# Mutational analysis of an antibody Fv against a Flavobacterium DUF4878 protein

The target is a DUF4878 domain-containing protein from Flavobacterium.

Target sequence: MKKNYILILVFFILTLNSCSNSPQIKAESAVKDYLQENLNNPDSYCPISFSKVKTFSSGTNTSYSITHVYSLLNSDKDRVKMTVSFLLNTDFTLQEVELITINGDYGLM

Starting Fv, numbered sequentially along each chain: VH: QVQLQESGPGLVEPSGTLSLTCAVSGGSIDDDNTYTWVRQTPGTGLEWIGEIWYSGKTYYNPSLKSRVTISVDKSKNQFSLKLSSVIAADTAAYYCARSDEETGYAQYWGQGTLVTVSS VL: DIQMTQSPSSLSASVGDRVSITCRASQNIAFQLNWYQQKPGKAPKLLINAAHQLQSGVPSRVSGSGSGTDFTLTISSLQSEDFATYYCQQDLIPPTTFGQGTKVEIK

Computed backbone of the complex, before any changes:
Amino acid sequence: MKKNYILILVFFILTLNSCSNSPQIKAESAVKDYLQENLNNPDSYCPISFSKVKTFSSGTNTSYSITHVYSLLNSDKDRVKMTVSFLLNTDFTLQEVELITINGDYGLM
Amino acid sequence: QVQLQESGPGLVEPSGTLSLTCAVSGGSIDDDNTYTWVRQTPGTGLEWIGEIWYSGKTYYNPSLKSRVTISVDKSKNQFSLKLSSVIAADTAAYYCARSDEETGYAQYWGQGTLVTVSS
Amino acid sequence: DIQMTQSPSSLSASVGDRVSITCRASQNIAFQLNWYQQKPGKAPKLLINAAHQLQSGVPSRVSGSGSGTDFTLTISSLQSEDFATYYCQQDLIPPTTFGQGTKVEIK
């Protein structure tokens, strides 16, 4: 059982590595990890959508930009929809977070 | 050099299905890029129809979502658009485009193909 | 959906003129705005991404500025090849949406 699980997991990891190396997948994972670590109520976090990752250059610096729509419960226990723009360094560490809207009207819900 | 070319019937009957194919040359569609359909009329201007990401994930314009399908045929190096139950307002020039995974911006466009919905 | 409103719808100008085209988003889109040029019978061509970043091969007389809801495309000294229709596009989150276009014509 343990060896079979390890072999199956290794095979599954190898197939995922060819797909999981993209900046898109890495950016989405970095944002989710940041939110799990930094939200006041991470158990209420519900992802809705991600934008496509795009490059952004300022002077000699290059960053990845990604926008995330998600919901969570606020302190009054009301569910709110957040639209937030994230800038990530090329190593996918967080550079900047900008709140775009709360309960904005986006058509991909 | 990557090039995109739309093809398909230029005339479609009302209530029928609009079916277009975008052929990719000078590169492989089995890549990390995003493939997009956009249409244009003098009255409505440019309208994003939808896109398919390398993962197979699709996003569609909510105004068209119930009628639109975008798919990839890796063996033919093509992606396609199907729009069902067409009406006269679907008459437009249809463009395919590719957004590079590295930048995320649509740098490659086909020349466009006119589709007329008329009996 | 995020609506994009361009102004003016058309303008007439001469070679050497400075022209500016504005684009307003119905809500905050940060810097997530692109500009395209389209000539008759051709596909749109990406000129500017992220409000101000020129695409390769785009002449330096073309520039973009703005953030949030208000954006401007400027051509500092209009050349004959610049007579075209220009579109803004927000790509903050799908559905991506375009402005209605601005036609720049020979005076």
């Amino acid at each position: 059982m343990k060896k079979n699980y390890i072999l199956i997991l290794v095979f599954f990891i190898l197939t995922l590595n060819s797909c999981s190396n993209s900046p898109q997948i890495k950016a989405e994972s970095a944002v989710k990890d940041y939110l799990q670590e930094n939200l006041n109520n991470p158990d209420s976090y519900c992802p809705i959508s991600f934008s496509k990752v795009k490059t952004f250059s300022s002077g000699t610096n290059t960053s990845y930009s990604i926008t995330h729509v998600y919901s969570l419960l606020n302190s009054d226990k009301d569910r709110v929809k957040m639209t937030v723009s994230f800038l990530l360094n090329t190593d996918f560490t967080l550079q900047e977070v900008e709140l775009i809207t709360i309960n904005g009207d986006y058509g991909l819900m | 050099q990557v090039q995109l070319q739309e093809s398909g019937p230029g005339l479609v009957e009302p209530s029928g299905t609009l079916s277009l194919t975008c052929a990719v040359s000078g590169g492989s569609i089995d890549d990390d890029n995003t493939y997009t359909w956009v249409r244009q009329t003098p009255g409505t201007g440019l309208e994003w129809i939808g896109e398919i990401w390398y993962s197979g994930k699709t996003y569609y314009n909510p105004s068209l979502k119930s009628r639109v399908t975008i798919s990839v045929d890796k063996s033919k190096n093509q992606f396609s658009l199907k729009l069902s139950s067409v009406i006269a307002a679907d008459t437009a020039a249809y463009y395919c485009a590719r957004s590079d995974e590295e930048t995320g911006y649509a740098q490659y466009w086909g020349q466009g193909t006119l589709v007329t919905v008329s009996s | 959906d995020i609506q994009m409103t361009q102004s003016p719808s058309s303008l007439s100008a001469s070679v050497g003129d400075r022209v500016s085209i504005t684009c307003r988003a119905s809500q905050n889109i940060a810097f997530q705005l692109n500009w395209y040029q389209q000539k008759p019978g051709k596909a749109p061509k990406l000129l500017i991404n992220a409000a101000h970043q020129l695409q390769s091969g785009v002449p330096s007389r073309v520039s973009g500025s703005g953030s949030g809801t208000d954006f401007t495309l400027t051509i500092s000294s209009l050349q004959s090849e610049d007579f075209a229709t220009y579109y803004c596009q927000q790509d903050l989150i799908p559905p991506t949406t375009f402005g209605q276009g601005t036609k720049v014509e020979i005076k």

All complexes described here are computed models, and the binding outcomes drawn from them are predicted rather than measured.

## 1. VH Y60S and VL L92F

Combining VH Y60S with VL L92F gives a mutant that ranks worse than the starting design, which remains the incumbent. In CDR-H2, serine loses the tyrosine's marginal contact with target L108. In CDR-L3, phenylalanine keeps the leucine's packing against target T67, adds a backbone hydrogen bond there, and reaches target T83 and I100. These gains do not explain the decline, and neither mutation can be blamed alone.

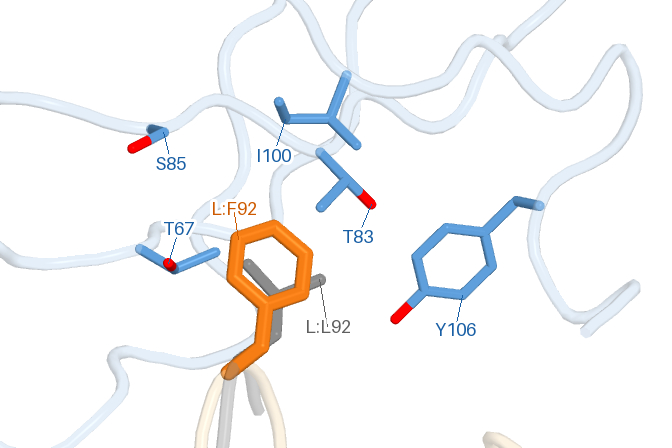
VL L92F, with the old side chain in gray, the new one in orange, and target T67, T83, S85, I100 and Y106 in blue. Here and below, any dashes link polar atoms that lie close in one sampled model; the text follows the consensus of the predictions, so the two can differ.

## 2. VH T34W

VH T34W is computed to be unfavorable. The CDR-H1 threonine rests against target K52, whereas the tryptophan cannot be placed reliably. The indole may be too bulky for this site.

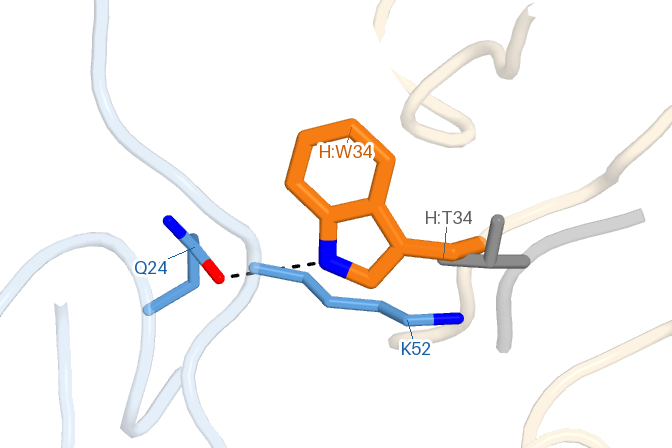
VH T34W beside target Q24 and K52.

## 3. VH Y105K

With VH Y105K, the modelled interaction gets much weaker. The CDR-H3 tyrosine lies against target K54 and hydrogen-bonds to the backbone of target T55; the lysine's position is uncertain. Losing the ring and bringing a positive charge near target K54 are both plausible costs.

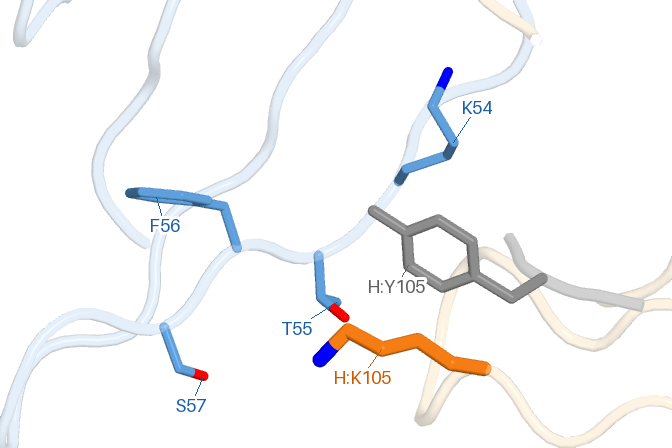
VH Y105K, laid onto the earlier design's pose, with target K54, T55, F56 and S57.

## 4. VH Y60F and VH Y105R

The mutant carrying VH Y60F and VH Y105R is a far poorer predicted binder than the incumbent. Neither new side chain has a dependable placement. Removing VH Y105, with its contacts to target K54 and T55, probably matters more than altering VH Y60, which only grazes target L108, but the effects are not separated.

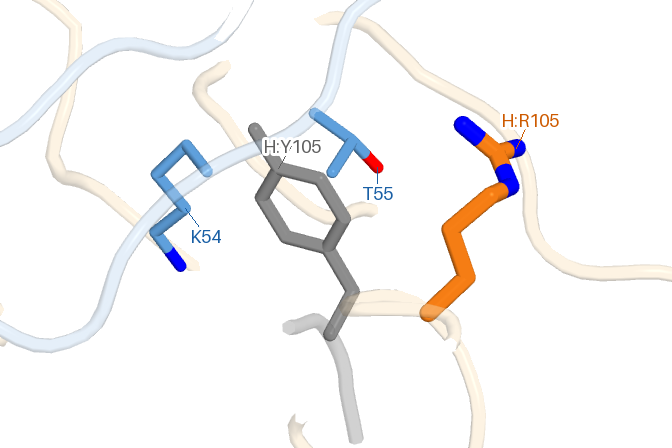
VH Y105R with target K54 and T55.

## 5. VH K57R and VL Q32L

Together, VH K57R and VL Q32L rank better, and this mutant becomes the incumbent. The CDR-H2 lysine has no lasting target contact, while arginine forms a salt bridge with E28 on a target helix, perhaps through its longer reach. In CDR-L1, leucine gives up the glutamine's hydrogen bond to target S65 and sits loosely by the target's strand residues S65, T67 and S85.

Elsewhere, VH D32 gains a backbone hydrogen bond to target K52, VH Y59 bonds to the backbone of target F50, and VL D91 forms a salt bridge with target K54. VH S99 and E101 lose contact with target K52 and P23, respectively. The credit belongs to the pair, since neither mutation is tested alone.

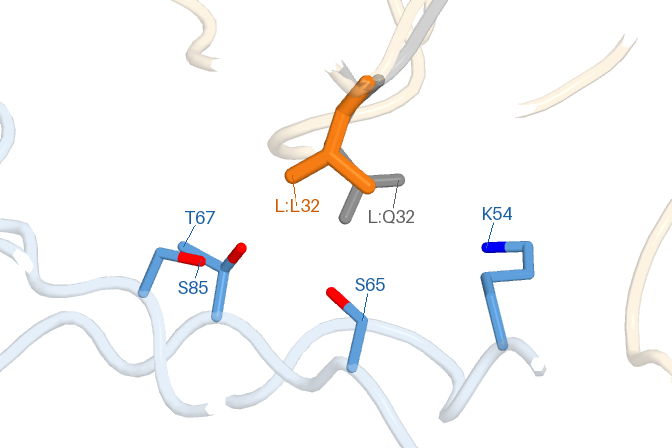
VL Q32L among target K54, S65, T67 and S85.

## 6. VH N33V and VL L32N

Introducing VH N33V with VL L32N makes the modelled interaction much weaker. In CDR-H1, valine drops the asparagine's faint contact with target K52. VL N32 trades the leucine's light contacts for a hydrogen bond to target K54. The Fv shifts, losing the backbone pairing of VH T103 with target T55 and the packing of VH Y105 against target K54. These losses may outweigh the new bond.

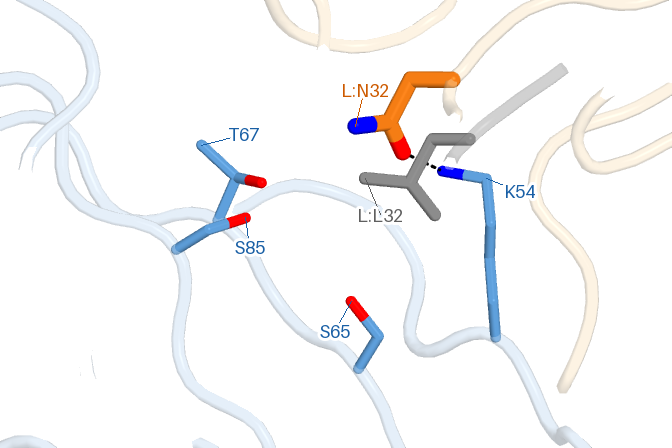
VL L32N with target K54, S65, T67 and S85.

## 7. VH Y105R and VL A50L

VH Y105R paired with VL A50L ranks about level with the incumbent and is not retained. Arginine loses the tyrosine's contacts, while the CDR-L2 leucine covers target K54 as well as the alanine's partner, target F56. In a shifted pose, VH E101 forms a salt bridge with target K54 and replaces VH T103 in backbone pairing with target T55. This rearrangement may compensate for the missing tyrosine, which is evidently dispensable in some settings.

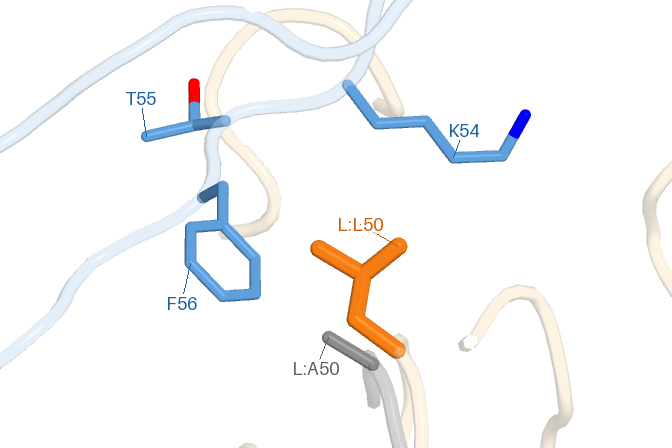
VL A50L beside target K54, T55 and F56.

## 8. VH G104T and VL H52V

The combination of VH G104T and VL H52V is computed to be strongly unfavorable. The CDR-H3 glycine only skims target K52, V53 and K54, whereas threonine presses against both lysines. Its neighbors suffer: VH T103 loses its bond to target T55, and VH Y105 its packing against target K54. The loop may need glycine's small size or flexibility, although the CDR-L2 valine also forfeits the histidine's contact with target F56.

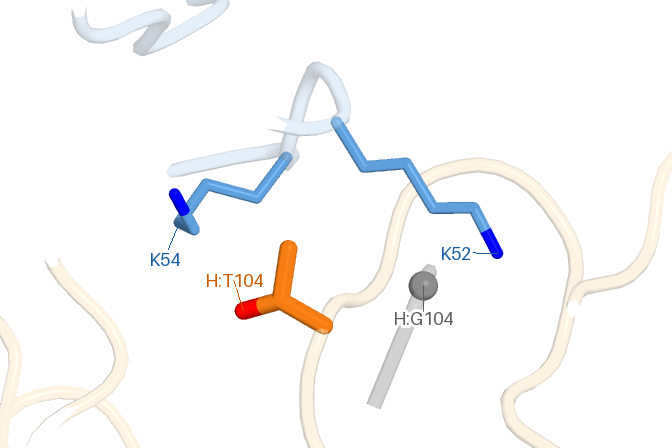
VH G104T with target K52 and K54, the old binder laid onto the new pose.

## 9. VL L92Y

VL L92Y ranks far worse. Leucine nestles against target T67 and I100; tyrosine instead makes a backbone hydrogen bond to target T67, contacts target S85 and hydrogen-bonds to target E98. The Fv moves, and VL N28 loses its packing against target I100. Read alongside mutant 1, this suggests that an aromatic ring fits here less well than leucine, even when it adds bonds.

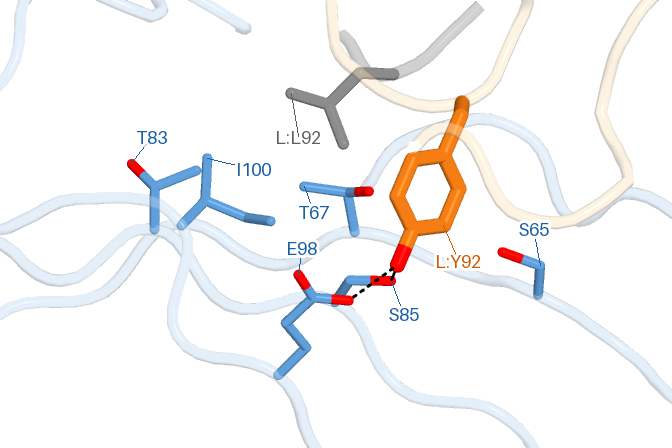
VL L92Y among target S65, T67, T83, S85, E98 and I100.

## 10. VH D32S and VL L32G

VH D32S and VL L32G together yield a much poorer predicted binder. In CDR-H1, serine preserves the backbone hydrogen bond to target K52 but removes a negative charge near that lysine. Glycine abandons the leucine's light contacts, and VL L92 comes away from target T67. Lost charge complementarity, lost bulk or both could be responsible.

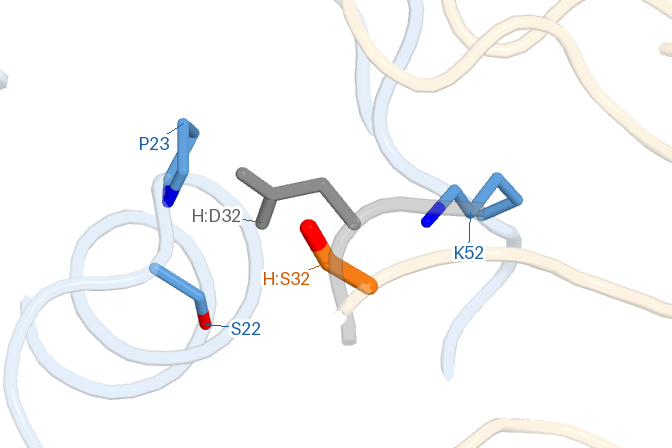
VH D32S with target S22, P23 and K52.

## 11. VL F31W

With VL F31W, the modelled interaction gets weaker. The CDR-L1 phenylalanine lies against target F56 and S65, but tryptophan keeps only the former. VL Q53 also loses its packing against target S57, and VH D32 its backbone bond to target K52. The larger ring appears to suit this strand surface less well.

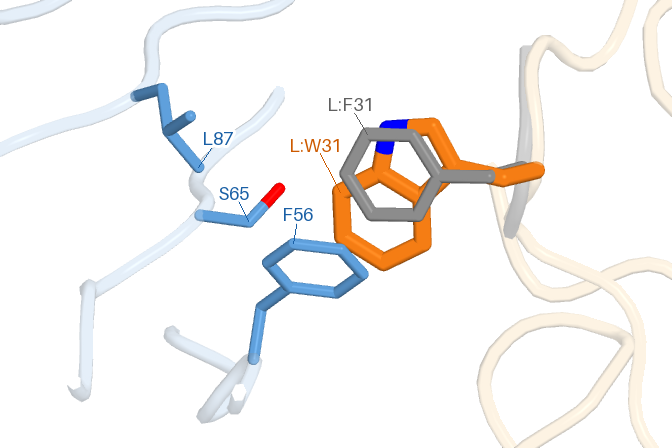
VL F31W beside target F56, S65 and L87.

## 12. VL T96Y

VL T96Y gives a better predicted binder and is carried forward in the new incumbent. The CDR-L3 threonine has no persistent target contact, and tyrosine merely brushes target S51, while VL Q53 stops packing against target S57. The ring may fill space or support nearby loops, but the contacts do not explain the gain.

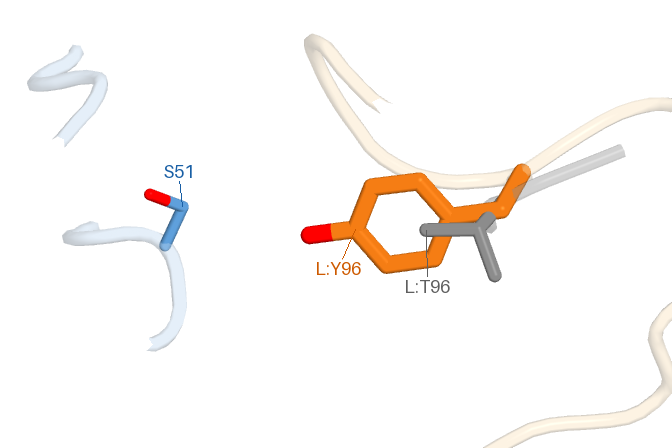
VL T96Y with target S51.

## 13. VL Q53R

VL Q53R is computed to be highly unfavorable. The CDR-L2 arginine keeps the glutamine's hydrogen bond to the backbone of target S57 and adds packing against target F56 and S57. However, VH D32 loses its salt bridge and backbone bond to target K52, and VH Y105 its bond to target T55. The local gain seems to come at the expense of the VH contacts.

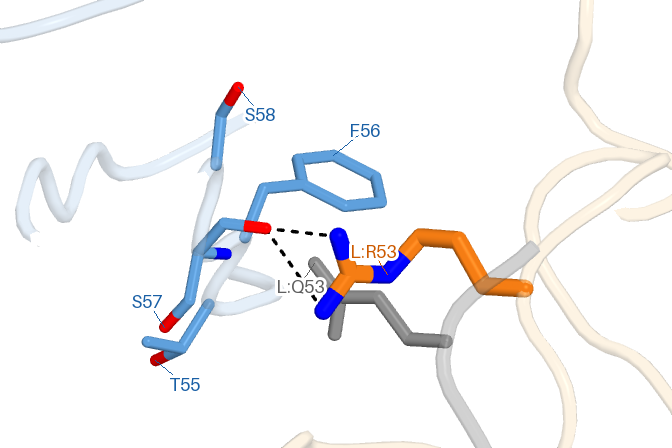
VL Q53R alongside target T55, F56, S57 and S58.

## 14. VH Y35L

VH Y35L leaves the ranking essentially unchanged, and the incumbent stands. Neither side chain at this CDR-H1 position engages the target steadily, which may explain the tolerance. VH D32 loses its salt bridge with target K52, while VL Q53 regains packing against target S57.

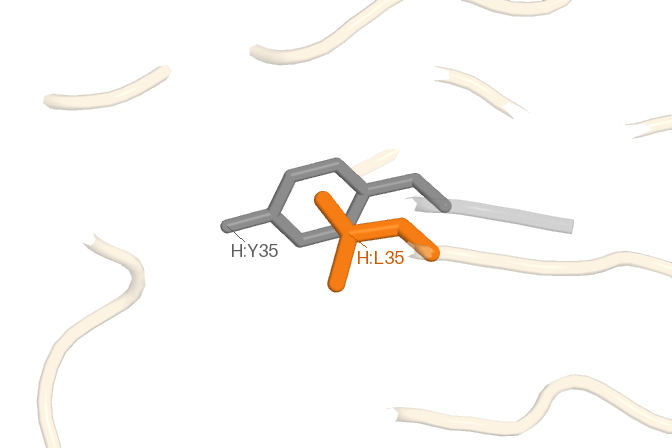
VH Y35L, with no target residue close enough to be drawn.

## 15. VL L32Y

VL L32Y is computed to be roughly neutral and is not adopted. Tyrosine replaces the leucine's glancing contacts with packing and a hydrogen bond to target S85, without evident benefit. Given the asparagine and glycine mutants, size may matter more here than hydrogen bonding, although each of those carries a second mutation.

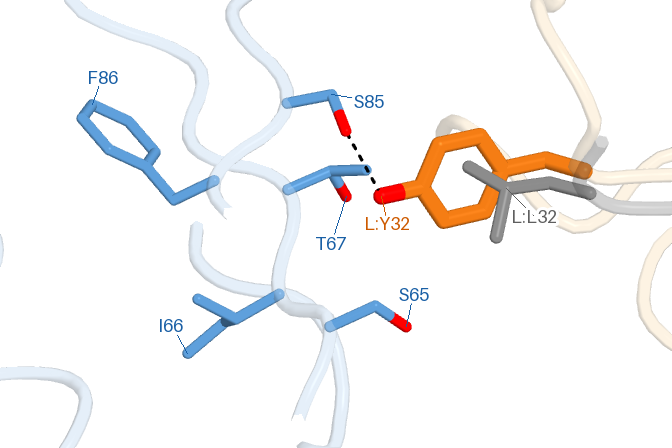
VL L32Y among target S65, I66, T67, S85 and F86.

## The resulting design and the target's preferences

The best design is mutant 12, which carries VH K57R, VL Q32L and VL T96Y. It ranks far better than the starting Fv, and its interface is modelled with confidence.

Final sequence: VH: QVQLQESGPGLVEPSGTLSLTCAVSGGSIDDDNTYTWVRQTPGTGLEWIGEIWYSGRTYYNPSLKSRVTISVDKSKNQFSLKLSSVIAADTAAYYCARSDEETGYAQYWGQGTLVTVSS VL: DIQMTQSPSSLSASVGDRVSITCRASQNIAFLLNWYQQKPGKAPKLLINAAHQLQSGVPSRVSGSGSGTDFTLTISSLQSEDFATYYCQQDLIPPYTFGQGTKVEIK

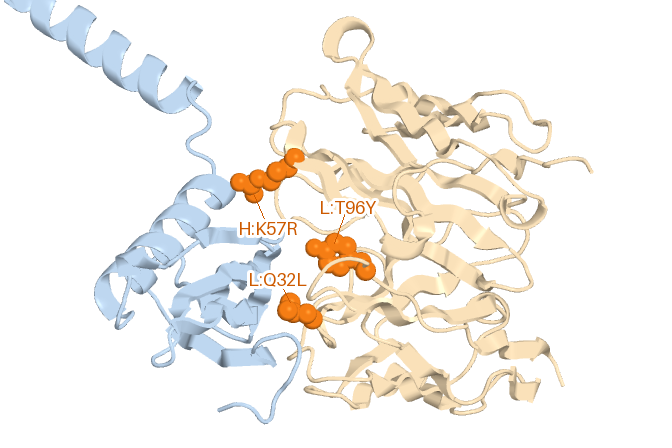
The whole final complex, with the target in pale blue, the binder in pale orange, and the side chains that differ from the start as orange spheres.

The predictions favor a binder that follows the target segment from S49 to S57 and complements the charges on and around it. Acidic VH D32 and VL D91 meet target K52 and K54, respectively, while VH R57 pairs with target E28. VH W53 covers target Q24, S51 and K52. VH Y59, T103 and Y105, with VL Q53, hydrogen-bond to the target backbone.

Across the target's strands, the models favor hydrophobic side chains of matching size: phenylalanine at VL 31 against target F56, S65 and L87, and leucine at VL 92 against target T67, T83 and I100. Leucine or tyrosine serves at VL 32, and tyrosine is preferred to threonine at VL 96.

The predictions argue against tryptophan at VH 34 or VL 31, tyrosine at VL 92, arginine at VL 53, and a basic residue at VH 105 without compensating changes. Paired mutations also caution, less conclusively, against shrinking VL 32 or enlarging VH G104. New local contacts often accompany a poorer ranking, so each is best judged by what happens to the rest of the interface.